# Designing a minibinder against invasion protein IalB

How can a small protein grip a surface whose side chains are largely content in water? That was the problem posed by this site on invasion protein IalB from Rhodobacterales, where strands and loops mixed charged and polar groups with a little nonpolar surface. Any polar group that a binder covers gives up hydrogen bonds to water and needs something in return.

Target sequence: MHRIAHLALALTLPVTAALAQGTPPVTNGTQFGDWMIQCQAVGVQQTQCSLVQELTLSETGALVARVLVTELQGGPAIVGHVPIGAYLPSGVAYHVVGDDTPQREMIWQRCLGSICEGALALDDAEIERLSEGTMRFGYRPAPGADPVVVNIQLDGFAEGVAAMFGGN

Starting minibinder: SDISLYDLEEIIELFLRAAAKGKLDNAEENLDELFKSHPLDDDFKARLRKIFAEYKAARAAAGGKPSPESERLYREMYAMLAKVLAQ

The predicted pose of the binder on its target:
């Protein structure tokens, strides 16, 4: 019983060895200074990557803060994760130490599982402001509690963003 | 948000720099932030507010430019805040 086999004869005339000209895909686990690329499968042949810095308590592994960059609405966004139970009316914010512009107020997006998420879209000027030094990141972990404020090192941030989004 | 991410030295520097540039609305915002986020004596805060109000008036009287009076008031604010940092 013969079934139709379509054998397409392709002309194999490679005149030139074409090198891939695009930006290489980011690799899960690639380190840019204090930042690491983390990629997760989100569907069939769909991968979402983020540039991540995470602070946890050394004894328990409990999250203190996570700051990441990912694509939202077709562009880079900075995202903050804080433990669930945070006092949302106090907000979530960051500031680049020594920057003359006001601290940034992130916008709460949702709470899911063990975390609450704030986000802010990034433009080129903000990425440049985040290119070196130290970011201070803060939230209030409970009503009436003192704020938690942590230092996030910015070495590697701009390089990691460039690697994810095809250049500065 | 009601969370301040500035340390004491940084917010004092931002206040003094904005005041020196004649960016008086920015300077006032920085002074508000300083008093909100760092415990200072109430009499100190009242005196600094008063001197800053006089500084703004002196700048306005000089068309927004530095004057001998505004420079004297600036040096007084600078001296007060330098003592805070020396603690």
């Amino acid at each position: 019983m013969h079934r139709i086999a379509h054998l397409a004869l392709a002309l194999t005339l490679p005149v030139t060895a074409a090198l891939a000209q695009g930006t290489p895909p980011v690799t899960n686990g690639t380190q840019f200074g204090d930042w690491m690329i983390q990629c997760q499968a989100v569907g069939v042949q769909q991968t979402q990557c983020s540039l991540v810095q995470e602070l946890t308590l050394s004894e328990t592994g409990a999250l203190v803060a996570r700051v990441l960059v990912t694509e939202l609405q077709g562009g880079p966004a900075i995202v903050g994760h804080v433990p669930i139970g945070a006092y949302l009316p106090s907000g979530v914010a960051y500031h680049v130490v020594g920057d003359d512009t006001p601290q940034r107020e992130m916008i709460w997006q949702r709470c899911l599982g063990s975390i609450c998420e704030g986000a802010l879209a990034l433009d080129d000027a903000e990425i440049e402001r985040l290119s070196e030094g130290t970011m201070r990141f803060g939230y209030r972990p409970a009503p009436g509690a003192d704020p938690v404020v942590v230092n996030i090192q910015l070495d590697g941030f701009a390089e990691g963003v460039a690697a994810m989004f095809g250049g500065n | 948000s009601d969370i301040s991410l500035y340390d004491l030295e940084e917010i004092i520097e931002l206040f003094l720099r904005a005041a020196a540039k004649g960016k008086l609305d920015n300077a006032e915002e920085n002074l508000d932030e300083l008093f909100k986020s760092h415990p200072l004596d109430d009499d100190f805060k009242a005196r600094l507010r008063k001197i800053f109000a006089e500084y703004k008036a002196a700048r306005a009287a000089a068309g927004g430019k530095p004057s001998p009076e505004s420079e004297r008031l600036y040096r007084e604010m600078y001296a007060m805040l330098a003592k805070v940092l020396a603690q």

All structures and changes in binding described here came from computation, not experiment. At each step a script introduced mutations into the parent, the best design so far, and the variant was ranked against it.

In the starting model, the binder's N-terminal loop lay across the target. Binder Asp2 met target Ser90 and Arg140, Ile3 rested on target Ser90, Tyr139 and Pro147, and Leu5 and Tyr6 sat near target His95 and Gln103. The binder's first helix reached toward target Asp100.

## The N-terminal loop and the helices behind it

Step 1, p.Asp2Trp/p.Arg17His, ranked about level with the parent, which was retained. Binder Asp2 had hydrogen-bonded to target Ser90 and paired with Arg140, whereas tryptophan leaned on target Ser90, Gly91 and Glu105. In the first helix, His17 gave up arginine's salt bridge to target Asp100. The binder shifted and found new backbone hydrogen bonds to Ser90, which may have offset the losses.

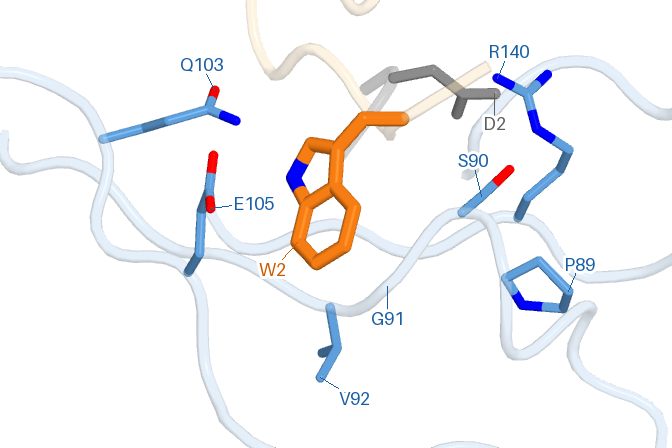
The p.Asp2Trp site near target Ser90, Gly91, Glu105 and Arg140, with the old side chain gray, the new one orange and target residues blue. Dashes in these pictures mark polar contacts in a single prediction; the text follows the consensus of the predictions, so the two can differ.

Step 2 introduced p.Glu29Lys, which ranked better and was carried forward. Neither side chain at this position in the second helix touched the target consistently, so the contacts did not explain the gain. Trading a negative charge for a positive one might have suited the acidic target loop containing Asp99 and Asp100.

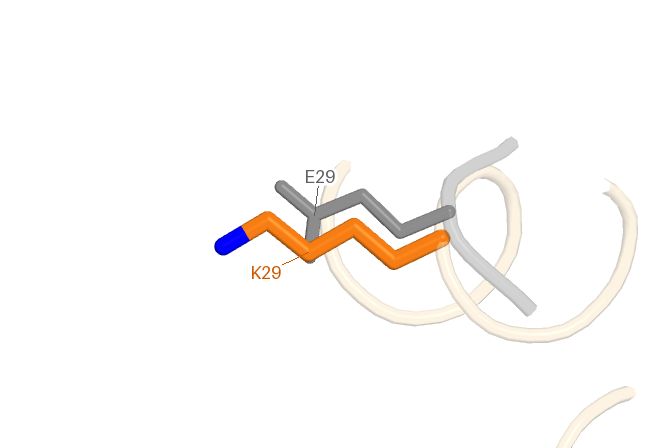
The p.Glu29Lys site, with no target residue near enough to be drawn.

In step 3, p.Ser1Pro/p.Asn30Phe ranked better, and both mutations entered the parent. Binder Ser1 had hydrogen-bonded to target Glu105, while proline only grazed that area. In the second helix, Asn30 had lacked a stable partner, but Phe30 settled against target Asp100, Thr101 and Pro102. Aromatic rings pack well against proline, making this a plausible source of the gain, although the step did not separate the two mutations.

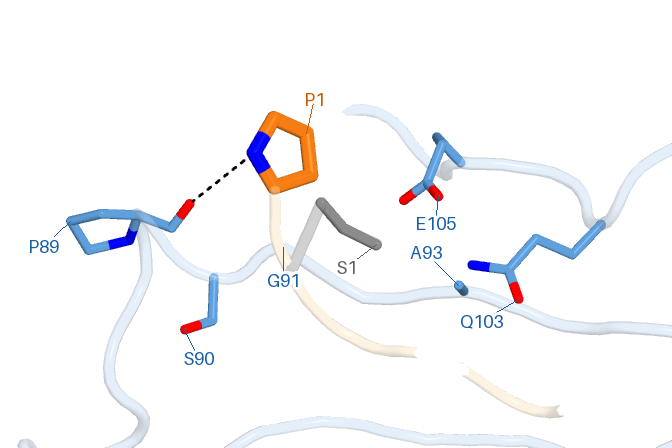
The p.Ser1Pro site beside target Pro89, Ser90, Gly91 and Glu105.

The step 4 variant, p.Glu10Leu/p.Arg17Asp, ranked worse. Binder Glu10, in the first helix, had formed hydrogen bonds to target His95 and the Gly98 backbone, along with a salt bridge to Arg136; leucine merely brushed Arg136. Binder Arg17 had paired with target Asp100, where aspartate now brought like charges together. Binder Lys23 picked up a salt bridge to Asp100, but apparently too much polar complementarity had been lost.

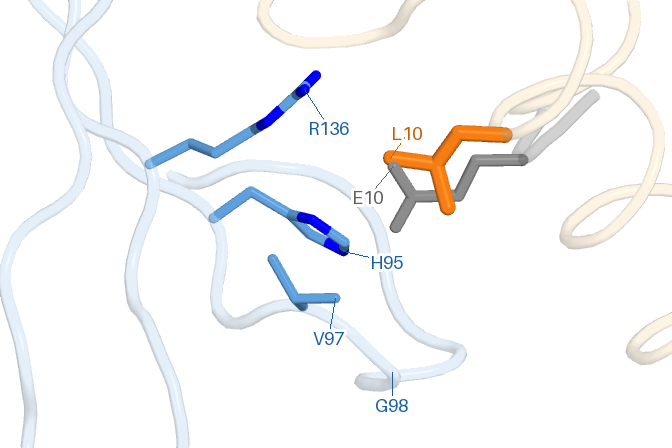
The p.Glu10Leu site with target His95, Val97, Gly98 and Arg136.

Step 5, p.Pro1Asn/p.Lys29Gln, left the ranking essentially unchanged and was not adopted. Binder Asn1 replaced proline's glancing contacts with packing against target Ser90 and Glu105 and a hydrogen bond to the latter. Gln29 lay against target Pro102, as Lys29 did in this parent. Either both changes mattered little or their effects cancelled.

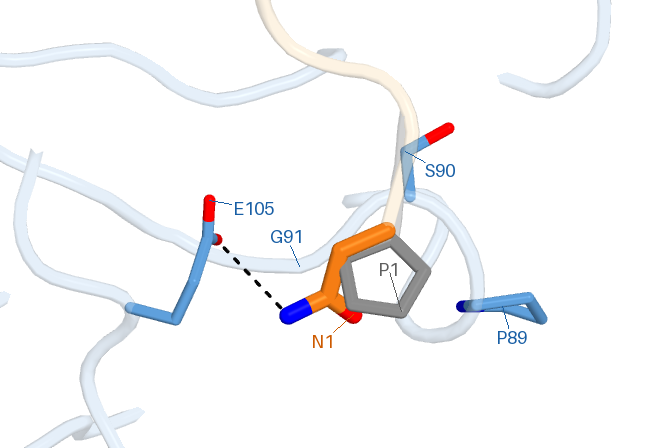
The p.Pro1Asn site with target Pro89, Ser90, Gly91 and Glu105.

## The target's strands and the loop around Pro102

With p.Leu5Ala, step 6 ranked worse. Leu5 had reached from the binder's loop into a patch formed by target Ala93, Tyr94, His95, Gln103, Arg136 and Val149. Alanine still made backbone hydrogen bonds, but packed only against Arg136. A methyl group probably covered too little of this surface, even though binder Ile3 gained contacts nearby.

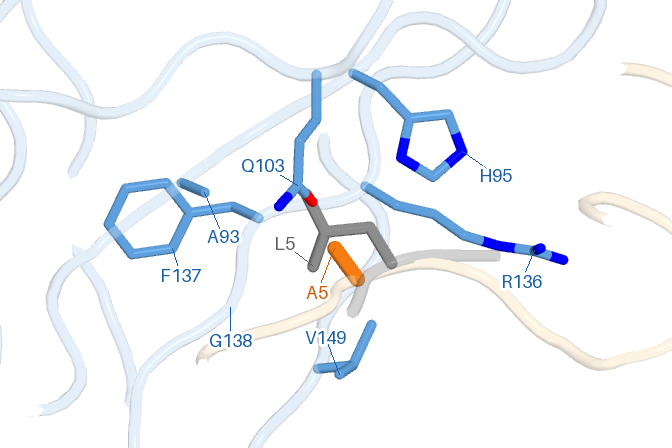
The p.Leu5Ala site among target Ala93, His95, Gln103, Arg136 and Val149.

Step 7 combined p.Tyr6Asp/p.Asn26Gln and ranked far worse. Binder Tyr6 had rested on target His95 and Gln103 and hydrogen-bonded to the Gln103 backbone, while Asn26, in the second helix, had skimmed target Asp100 through Pro102. The variant could not be placed reliably, so its contacts were unknown. Another carboxylate near an acidic target loop may have been costly, but neither mutation was tested alone.

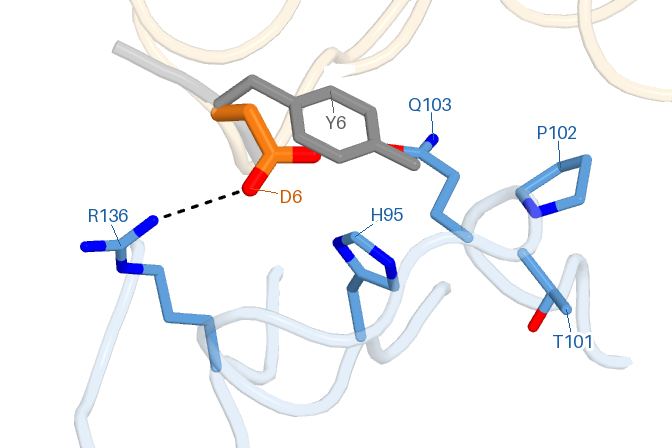
The p.Tyr6Asp site with target His95, Pro102, Gln103 and Arg136.

In step 8, p.Phe30Asp ranked worse than the parent. The ring's packing against target Asp100, Thr101 and Pro102 disappeared, and aspartate found no lasting partner. Binder Arg17 also lost its hydrogen bond to target Gly98, and Lys21 its salt bridge to target Asp100. This single mutation suggested that Phe30 helped seat both helices against the loop, which a small, negative side chain could not do.

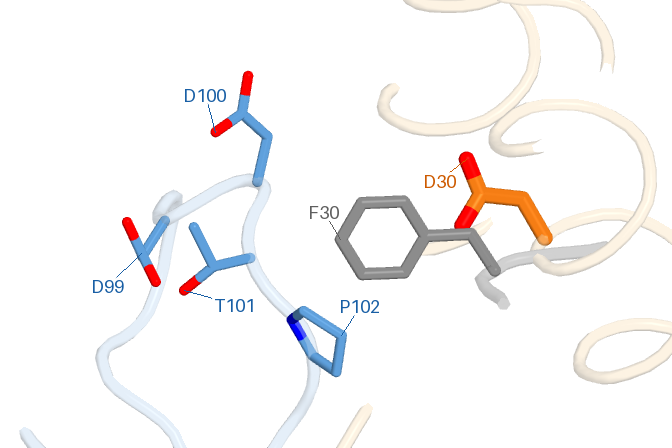
The p.Phe30Asp site facing target Asp99, Asp100, Thr101 and Pro102.

Step 9 brought p.Tyr6Asn/p.Glu33Gln, which ranked far better and became the parent. Binder Asn6 exchanged tyrosine's contacts with target His95 and Gln103 for a hydrogen bond to His95. In the second helix, Glu33 had hardly reached target Gln103, whereas Gln33 packed against it and hydrogen-bonded to it. Neutral amides can both donate and accept hydrogen bonds, and the smaller residue at position 6 may have left Gln103 accessible to Gln33. The gain belonged to the pair, and came even though binder Glu10 lost its hydrogen bonds to target His95 and Gly98.

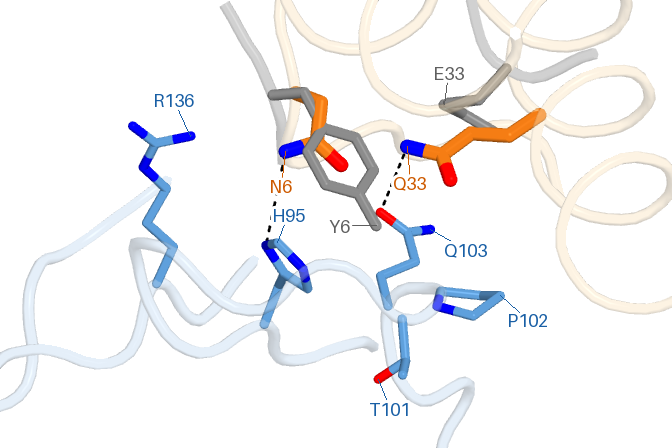
The p.Tyr6Asn/p.Glu33Gln sites around target His95, Pro102 and Gln103.

## The binder's loop and its second helix

Step 10, p.Asp2Leu/p.Leu5Asn, ranked far worse. No dependable arrangement of the complex emerged. In the parent, binder Asp2 had engaged target Ser90 and Arg140, and Leu5 had covered the strand patch around target Ala93 and Val149. The mutations put a hydrocarbon where a salt bridge had been and a polar amide where nonpolar packing had been, and either mismatch could have contributed.

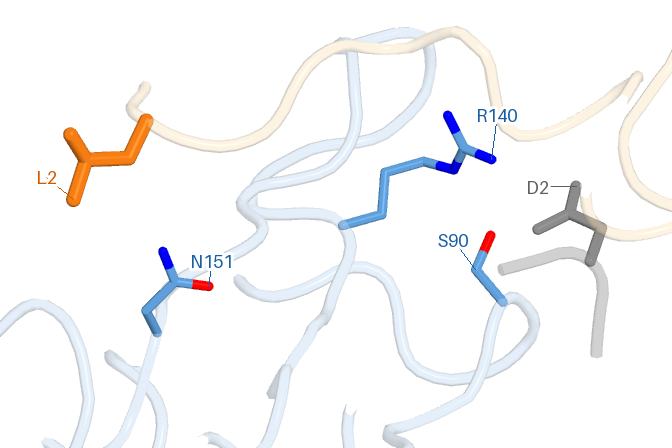
The p.Asp2Leu site, with the variant overlaid on the parent's pose, near target Ser90, Arg140 and Asn151.

For p.Pro1Leu/p.Phe30His in step 11, the ranking was much worse, and the binder's position was uncertain. Binder Pro1 had made only marginal contact around target Ser90, while Phe30 had lain against target Thr101 and Pro102. Histidine is smaller and more polar than phenylalanine and may have replaced it poorly, though an effect of Leu1 could not be excluded.

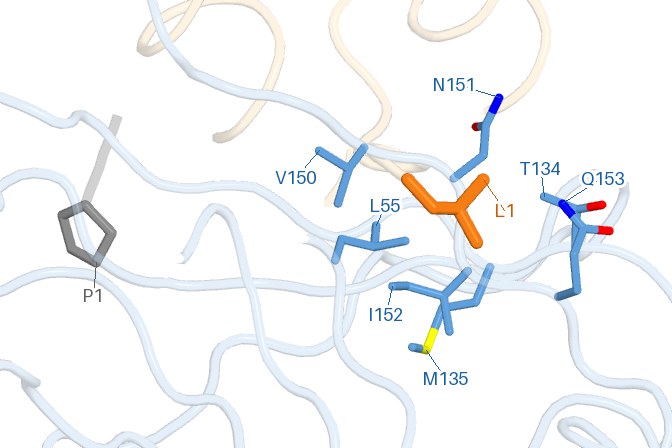
The p.Pro1Leu site, with the variant superimposed on the parent's pose, near target Met135, Val150, Asn151 and Ile152.

Step 12 tested p.Asp2Asn/p.Leu5Glu, which ranked far worse and yielded no trustworthy model of the complex. Asparagine removed the charge with which binder Asp2 had paired with target Arg140. Glutamate introduced a charge where Leu5 had packed against the target's strands. Burying a carboxylate is generally expensive, but the share of each mutation remained unresolved.

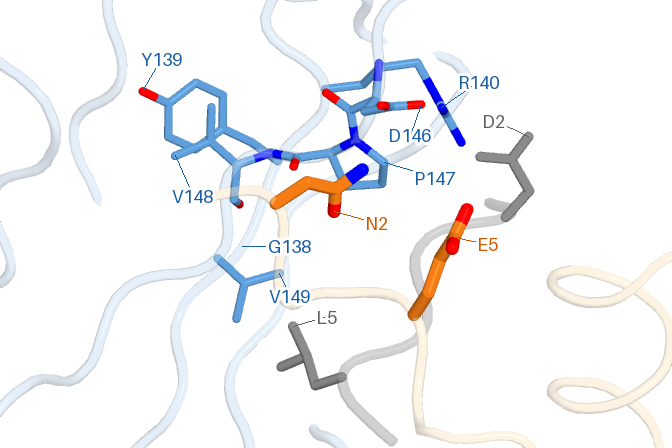
The p.Asp2Asn/p.Leu5Glu sites, with the variant laid over the parent's pose, near target Tyr139, Arg140, Pro147 and Val149.

On its own, p.Lys29Ser ranked far worse in step 13. Serine still touched target Pro102, as lysine had. In the first helix, binder Leu14 lost its packing against target Asp100, while Arg17 gained a salt bridge to it. These modest changes did not account for so large a drop. Since glutamate had also been inferior to lysine, and glutamine had been tolerated in a paired change, the position may have preferred a long side chain without negative charge.

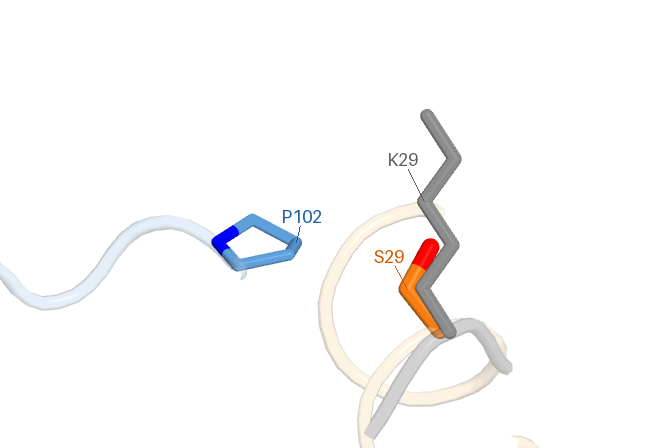
The p.Lys29Ser site next to target Pro102.

## Around His95 and Gln103, and the binder's helices

Step 14, p.Pro1Ser/p.Asn6Tyr, restored two starting residues and ranked much worse. Binder Ser1 regained a hydrogen bond to target Glu105, and Tyr6 replaced asparagine's hydrogen bond to target His95 with its former contacts on His95 and Gln103. Meanwhile, binder Gln33 lost its hold on Gln103. This fitted the idea that Tyr6 and Gln33 competed for one partner, although the change at position 1 could also have mattered.

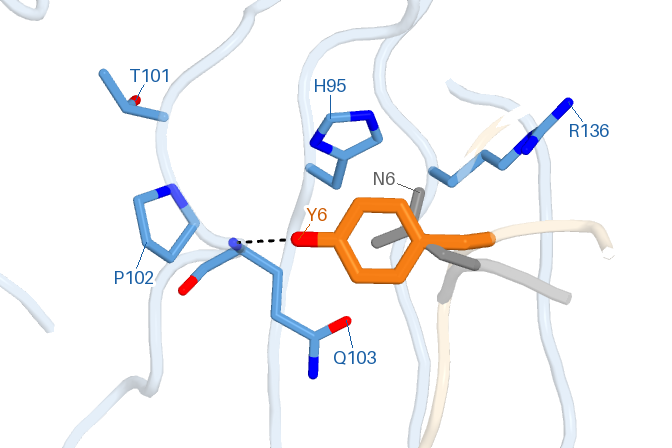
The p.Asn6Tyr site with target His95, Pro102, Gln103 and Arg136.

In step 15, p.Phe30Leu ranked far worse. Binder Phe30 had spanned target Thr101 and Pro102, whereas leucine reached only Pro102. Both side chains are hydrophobic, so that property alone seemed insufficient. The broad, flat face of the ring probably fitted this loop better than a branched chain did.

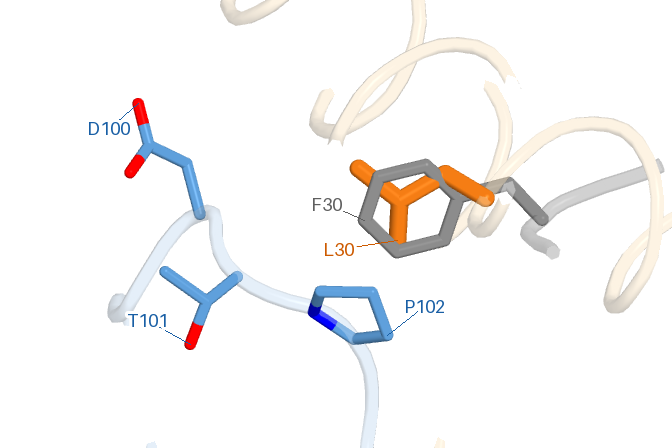
The p.Phe30Leu site beside target Asp100, Thr101 and Pro102.

The mutation in step 16, p.Glu54Arg, made no appreciable difference to the ranking, and the parent stayed. Position 54 lay in the binder's third helix, where neither residue had a persistent target contact. Alongside step 2, this suggested that any benefit of reversing a negative charge depended on its location.

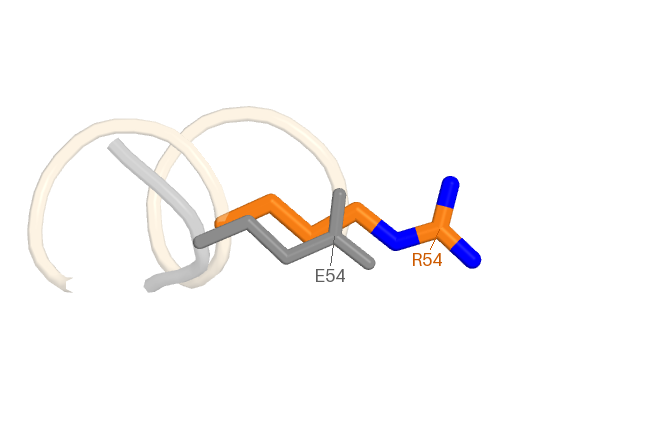
The p.Glu54Arg site, with no target residue close enough to appear.

Step 17 paired p.Leu5Phe/p.Asn6Tyr and ranked far worse. Binder Phe5 covered leucine's patch and extended to target Gln103, Phe137 and Gly138, while Tyr6 again traded asparagine's hydrogen bond for contacts with target His95 and Gln103. However, target Arg136 lost both its hydrogen bond to the backbone of binder residue 5 and its salt bridge to binder Glu10. The larger rings may have added packing at the expense of polar interactions. Because Tyr6 had also appeared in step 14, the drop could not be assigned to Phe5 alone.

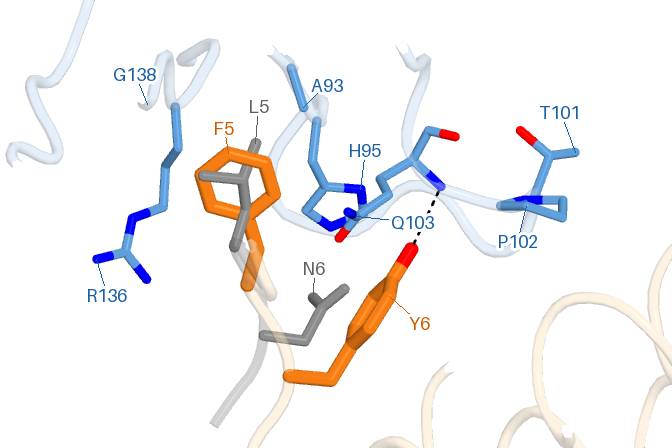
The p.Leu5Phe/p.Asn6Tyr sites among target Ala93, His95, Gln103, Arg136 and Gly138.

## The interface as a whole

The best design was the one from step 9, carrying p.Ser1Pro/p.Tyr6Asn/p.Glu29Lys/p.Asn30Phe/p.Glu33Gln. It ranked far better than the starting design, and its interface was predicted with confidence.

Final sequence: PDISLNDLEEIIELFLRAAAKGKLDNAEKFLDQLFKSHPLDDDFKARLRKIFAEYKAARAAAGGKPSPESERLYREMYAMLAKVLAQ

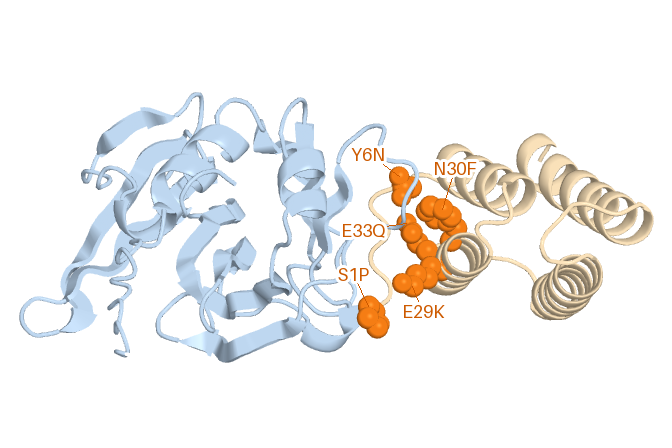
The final complex, with the target pale blue, the binder pale orange and the side chains that differ from the start shown as orange spheres.

The predictions favored a binder that held the target's strands and the neighboring Pro102 loop together. In the binder's N-terminal loop, they favored a medium-sized nonpolar residue, Leu5, on the patch around target Ala93 and Val149. Beside it, Ile3 packed against target Tyr139 and Pro147, and acidic Asp2 met target Ser90 and Arg140. The neutral amides Asn6 and Gln33 were preferred as a pair, facing target His95 and Gln103.

Along the second helix, the predictions favored aromatic Phe30 and long, positive Lys29 against target Pro102. The first helix supplied complementary charges, with Glu10 opposite target Arg136 and Lys21 opposite target Asp100.

The clearest changes to avoid, each tested alone, were shrinking Leu5 to alanine, shortening Lys29 to serine, and replacing Phe30 with aspartate or leucine. Paired mutations argued less directly against polar or bulkier residues at position 5, aspartate or tyrosine at position 6, and an acid facing target Asp100. Throughout, the predictions appeared to reward side chains that matched the local shape and polarity more than those that simply touched more of the target.